Client: What surface does this minibinder cover? The target is an SMI1/KNR4 family protein from Flavobacteriales.

Target sequence: MNHGEINKEVTERLKQIYAPYFDSEYLDQNLEVPRIYTDNVQKLDVGDLYSLSRALSNTESWTKMFDDEFLERRDANQLTKNDKLFLVIGEWGSHHEFLLCCDKSSEDFAKIFDFNDAHPWCGHHNEVEWADFREFLKEDFKIDLE

Starting binder: GLTIIFEIYRMGKDVTATVDVTETEDYYILDYTFEDDDGVIATATVPVPKVYNPSEDMIKSAARHIYKEAVA

Consultant: It covers a mixed surface. The target's acidic E129, E139 and D140, with K142 nearby, meet the binder's first two strands and their connecting loop. The binder's helix runs past target W92 and H96 to the loop from H119 to C122, where several binder side chains gather around W121. All structures and outcomes here are computed, and none reflects a measured affinity.

Client: What does K60F do in the binder's helix?

Consultant: The modelled interaction gets much weaker. K60 has no consistent contact with the target, yet with phenylalanine there the model cannot place the binder reliably. A bulky ring may suit this spot less than a flexible, charged chain, but the contacts don't explain it.

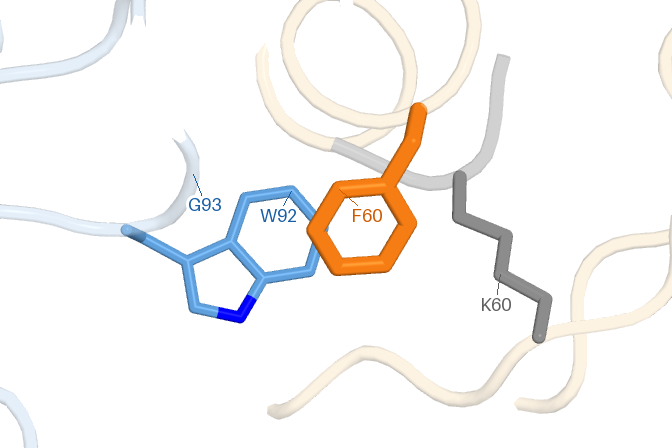
K60F near target W92 and G93, with the old side chain gray, the new one orange and target residues blue. Only one of the repeated predictions is pictured each time, with dashes for its possible hydrogen bonds; some don't hold up in repeat predictions, and the text doesn't count them.

Client: And Y9E, in the first strand?

Consultant: That is predicted to be very harmful. Binder Y9 lies against target E139, D140, F141 and K142, and no dependable pose remains with glutamate. The change removes a broad aromatic surface and puts a negative charge beside acidic residues, and either could matter.

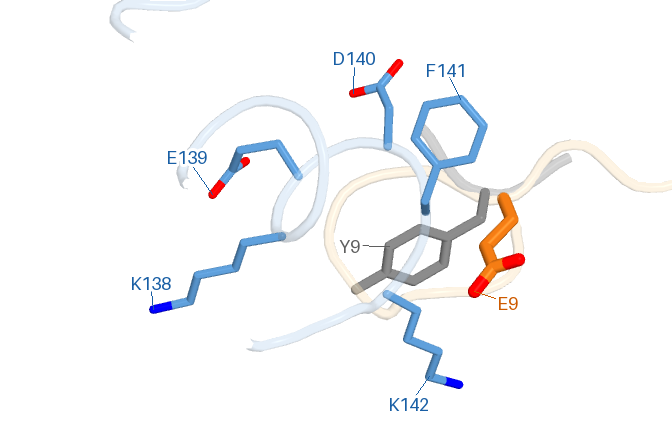
Y9E laid onto the earlier design's pose, beside target K138 to K142.

Client: What about Y9Q with E69T in the helix?

Consultant: By the model, this design is far less likely to bind. Its placement is uncertain. Binder E69 only grazes target H125, so I suspect the loss of Y9, though the pair can't be separated. Glutamine is neutral, which hints that charge is not the whole problem at position 9.

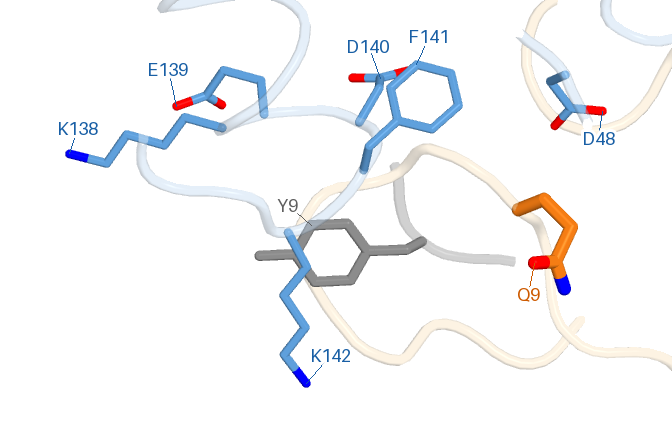
Y9Q laid onto the earlier design's pose, with target D48 and K138 to K142.

Client: How does M58Y fare, also in the helix?

Consultant: It is predicted to be harmless, with no clear gain. Binder M58 rests against target H119 and W121 and hydrogen bonds to H119 through its backbone. Tyrosine keeps W121, trades H119 for H95 and A118, and hydrogen bonds to the A118 backbone. The exchange appears roughly even, and the working design keeps methionine.

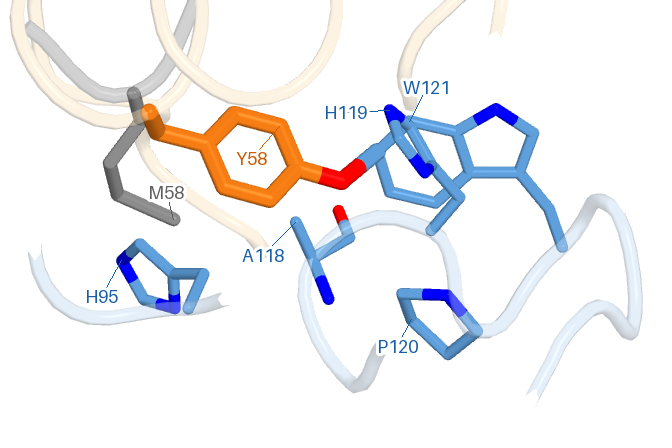
M58Y among target H95, A118, H119 and W121.

Client: Suppose the helix takes R64L and K68R together.

Consultant: The modelled interaction becomes far weaker. Binder R64 leans on target W92 and forms a salt bridge with D140, while binder K68 pairs with target E129. The variant has no trustworthy pose. Arginine preserves the charge at 68, but leucine cannot form a salt bridge at 64, making it the likelier, unproven cause.

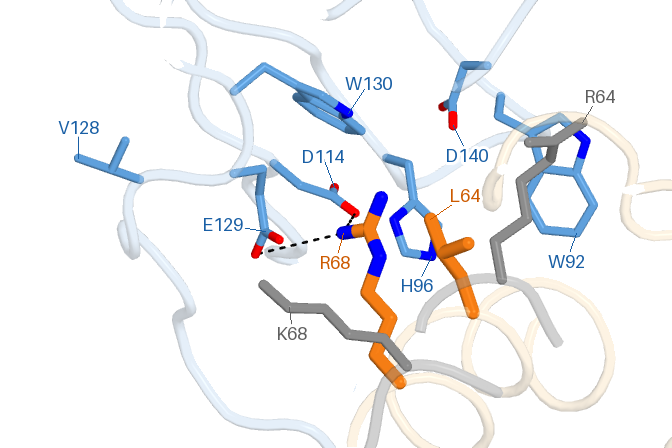
R64L and K68R near target W92, E129 and D140.

Client: What happens with Y9L and R64K?

Consultant: Binding is much less likely, by the model, which finds no convincing arrangement. Leucine is hydrophobic but lacks the flat ring that Y9 lays along target E139 to K142. Lysine keeps the charge that R64 offers target D140, so it looks the milder change, though neither is isolated.

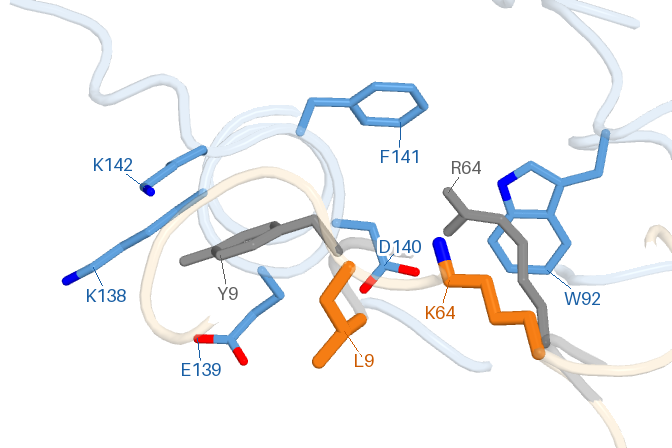
Y9L and R64K laid onto the earlier design's pose, near target W92 and K138 to K142.

Client: How about M11L in the loop after the first strand, plus M58L?

Consultant: Together they are predicted to be very harmful. Binder M11 hydrogen bonds through its backbone to target E139 and D140, and M58 sits against target H119 and W121. Leucine retains those backbone groups, yet the pose becomes unreliable. Its branched shape may fit poorly at either site.

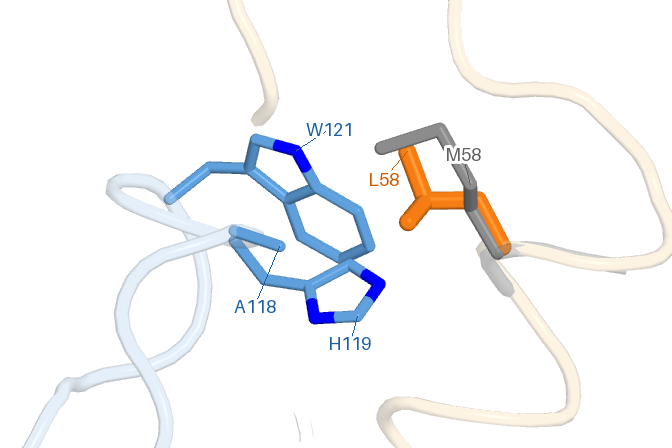
M58L laid onto the earlier design's pose, beside target A118, H119 and W121.

Client: And Y9K with I59L in the helix?

Consultant: The modelled interaction weakens sharply. Binder I59 makes no lasting target contact. Lysine at 9 might seem a match for target E139 and D140, but the binder has no settled position. This again suggests that the tyrosine ring matters, although I59L could disturb the binder's own packing.

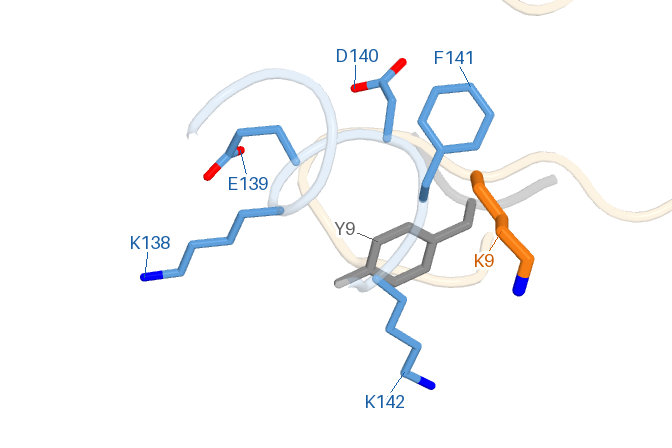
Y9K laid onto the earlier design's pose, next to target K138 to K142.

Client: What comes of G12A in the loop and A62G in the helix?

Consultant: The design is far less likely to bind, by the model, and cannot be placed with confidence. Binder G12 makes backbone hydrogen bonds with target E139, and A62 nestles against target H119 and C122. Alanine may restrict a turn that needs glycine, while glycine removes a contacting methyl group and tends to loosen helices. Either could be responsible.

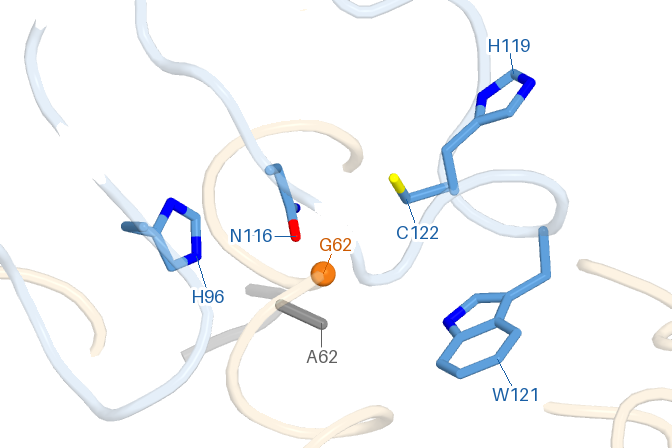
A62G near target H119, W121 and C122.

Client: What does I8M do in the first strand?

Consultant: The modelled interaction gets stronger. Binder I8 has no regular target contact, whereas methionine reaches target W92, probably because its long, unbranched chain can settle against the ring. Binder S61 also gains a hydrogen bond to the W92 backbone and contact with target G93, and binder R64 meets target H96. The working design now includes M8.

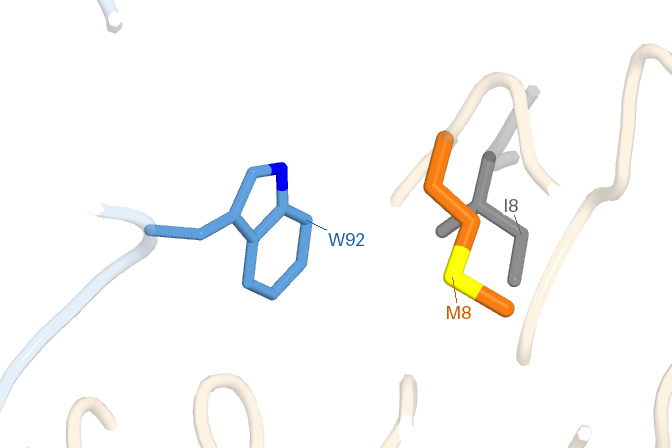
I8M beside target W92.

Client: From there, what about D14Q in the second strand and Y52L in a loop?

Consultant: The pair is predicted to be very harmful, leaving no reliable pose. Binder D14 forms a salt bridge with target K142, and Y52 lies against target P120 and W121. Glutamine gives up the charge and leucine the aromatic ring, so either loss could account for it.

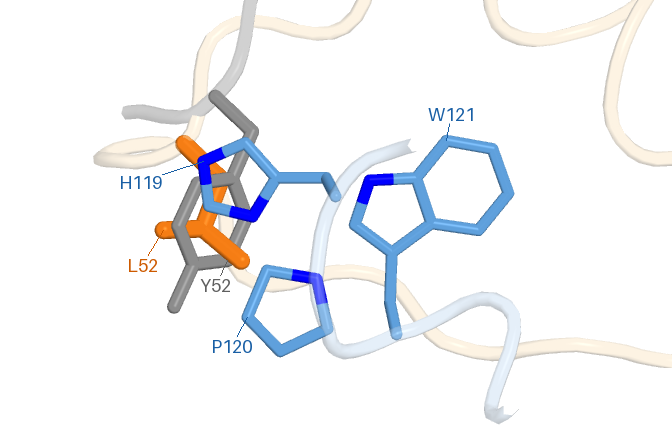
Y52L near target H119, P120 and W121.

Client: How does A62Y do in the helix?

Consultant: The modelled interaction stays about the same. In the working design, binder A62 touches target W121 and C122. Tyrosine keeps C122 and meets N116 and H119 in place of W121. There is apparently room for a ring but no clear benefit, so alanine stays.

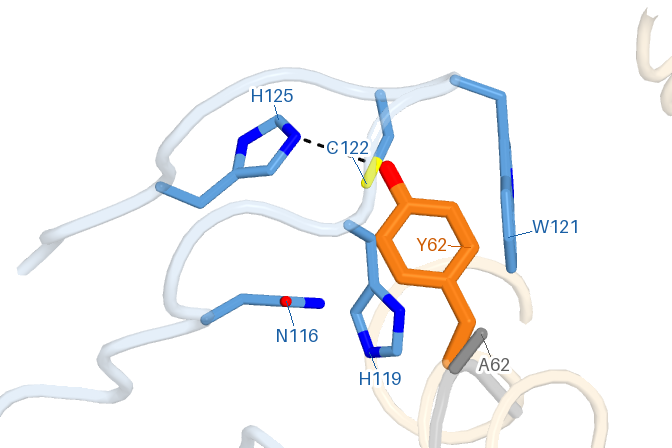
A62Y among target N116, H119, W121 and C122.

Client: And V48A in the fourth strand, combined with R64K?

Consultant: This design is more likely to bind, by the model, and both changes join the working design. Binder V48 touches target W121, a contact alanine doesn't hold steadily here. K64 keeps arginine's contacts with target W92 and H96 and its salt bridge with D140, but loses F98. The contacts don't explain the gain, and neither change can take the credit alone. Lysine is evidently acceptable here, which points to Y9L as the trouble in the earlier pairing.

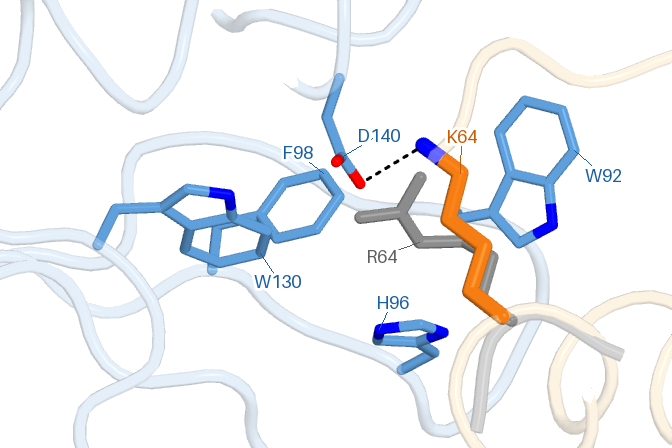
R64K with target W92, H96, F98 and D140.

Client: What if the first strand takes M8W and R10Y?

Consultant: The modelled interaction gets much weaker, and the pose becomes doubtful. Binder R10 forms salt bridges with target E129 and D140, which tyrosine cannot replace. Tryptophan may also be too bulky where M8 meets target W92.

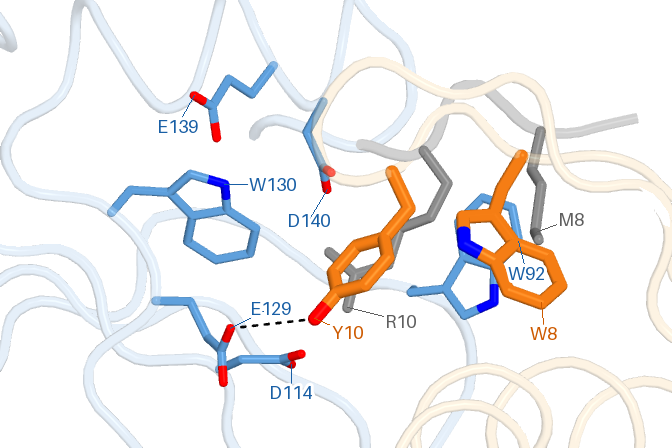
M8W and R10Y near target W92, E129 and D140.

Client: What about E7K in the first strand with P49Y in the fourth?

Consultant: They are predicted to be helpful, and the working design takes both. Binder position 7 only brushes target W92 before and after, and Y49 gives up proline's contact with target P120. The new contacts appear in the binder's helix, where D57 meets target S94 and S61 touches target H95 and hydrogen bonds to its backbone. The binder may sit a little differently, or the added positive charge may suit the acidic patch, but the changes can't be judged separately.

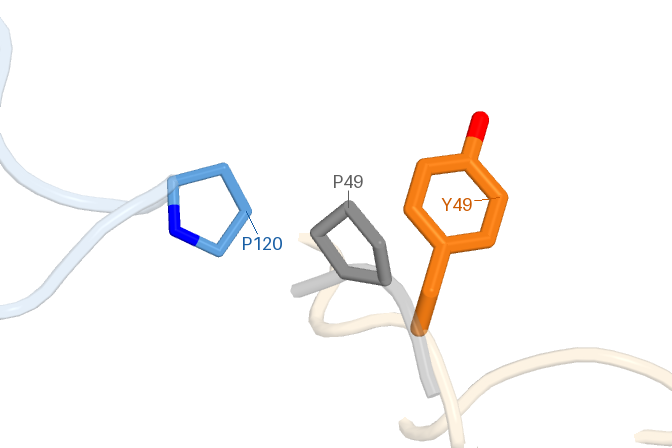
P49Y near target P120.

Client: How do R10Y and K60V fare together?

Consultant: By the model, binding is far less likely, with no credible placement. Tyrosine again removes R10's salt bridges to target E129 and D140. Binder K60 now lies against target W92 and hydrogen bonds to it through its backbone, and valine is shorter and less suited to a helix. R10Y appearing in two poor designs is suggestive, but not proof.

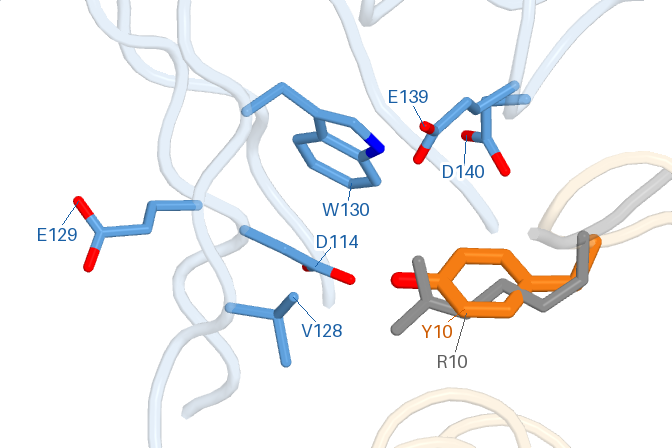
R10Y near target E129, E139 and D140.

Client: And K7Y with Y9Q?

Consultant: That combination is predicted to be very harmful, and the binder's position is again unresolved. Binder K7 hardly reaches target W92, whereas Y9 spans target E139 to K142. Losing that ring is the likelier cause, and a tyrosine at 7 does not make up for it.

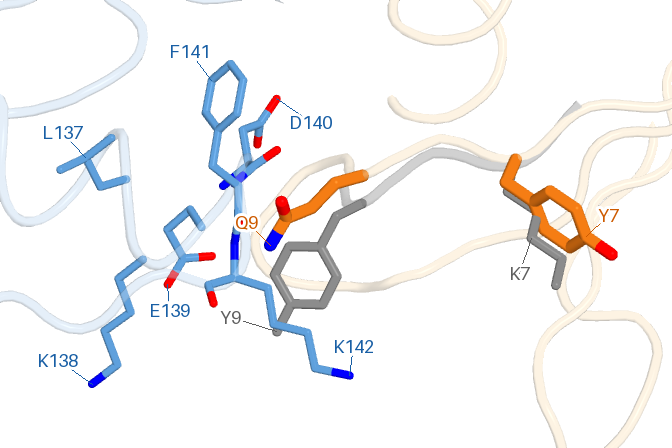
K7Y and Y9Q laid onto the earlier design's pose, near target L137 to K142.

Client: Which design comes out best overall?

Consultant: The one carrying E7K, I8M, V48A, P49Y and R64K. Its modelled interaction is much stronger than the starting binder's, and its interface is confidently predicted.

Final binder: GLTIIFKMYRMGKDVTATVDVTETEDYYILDYTFEDDDGVIATATVPAYKVYNPSEDMIKSAAKHIYKEAVA

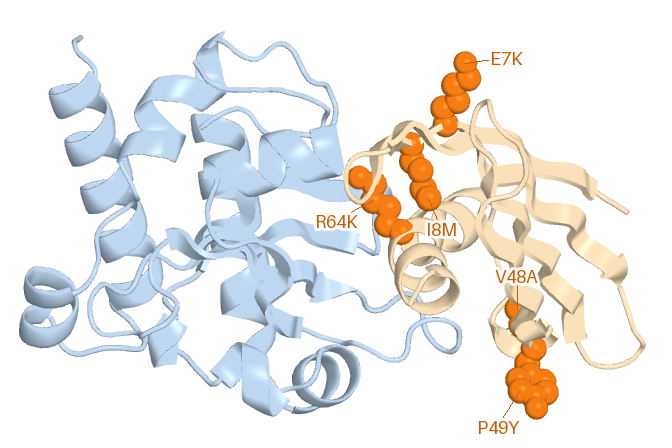
The whole final complex, with the target pale blue, the binder pale orange and side chains that differ from the start as orange spheres.

Client: So what does this target want from a binder?

Consultant: The predictions favor tyrosine at binder position 9, against target E139 to K142. Every design replacing it fares far worse, although only Y9E is isolated. They also favor keeping M11 and G12, whose backbones bond to that stretch, and complementary charges around it: binder R10 for target E129 and D140, K64 for D140, K68 for E129, and D14 for K142.

Target W92 is best served by long, flexible side chains, with methionine at binder position 8 the one isolated gain, and K60 and K64 alongside F6. Small polar residues, binder D57 and S61, supply hydrogen bonds along target S94 to H96. Around target P120 and W121, the predictions favor nonpolar cover from binder L30, Y52, P54 and M58, and A48 also touches W121 in the final model. Tyrosine at 58 or 62 is tolerated without clear benefit.

They argue against replacing Y9, putting phenylalanine at 60 and, less certainly because those changes come in pairs, removing the charges that form salt bridges or altering the loop at 11 and 12.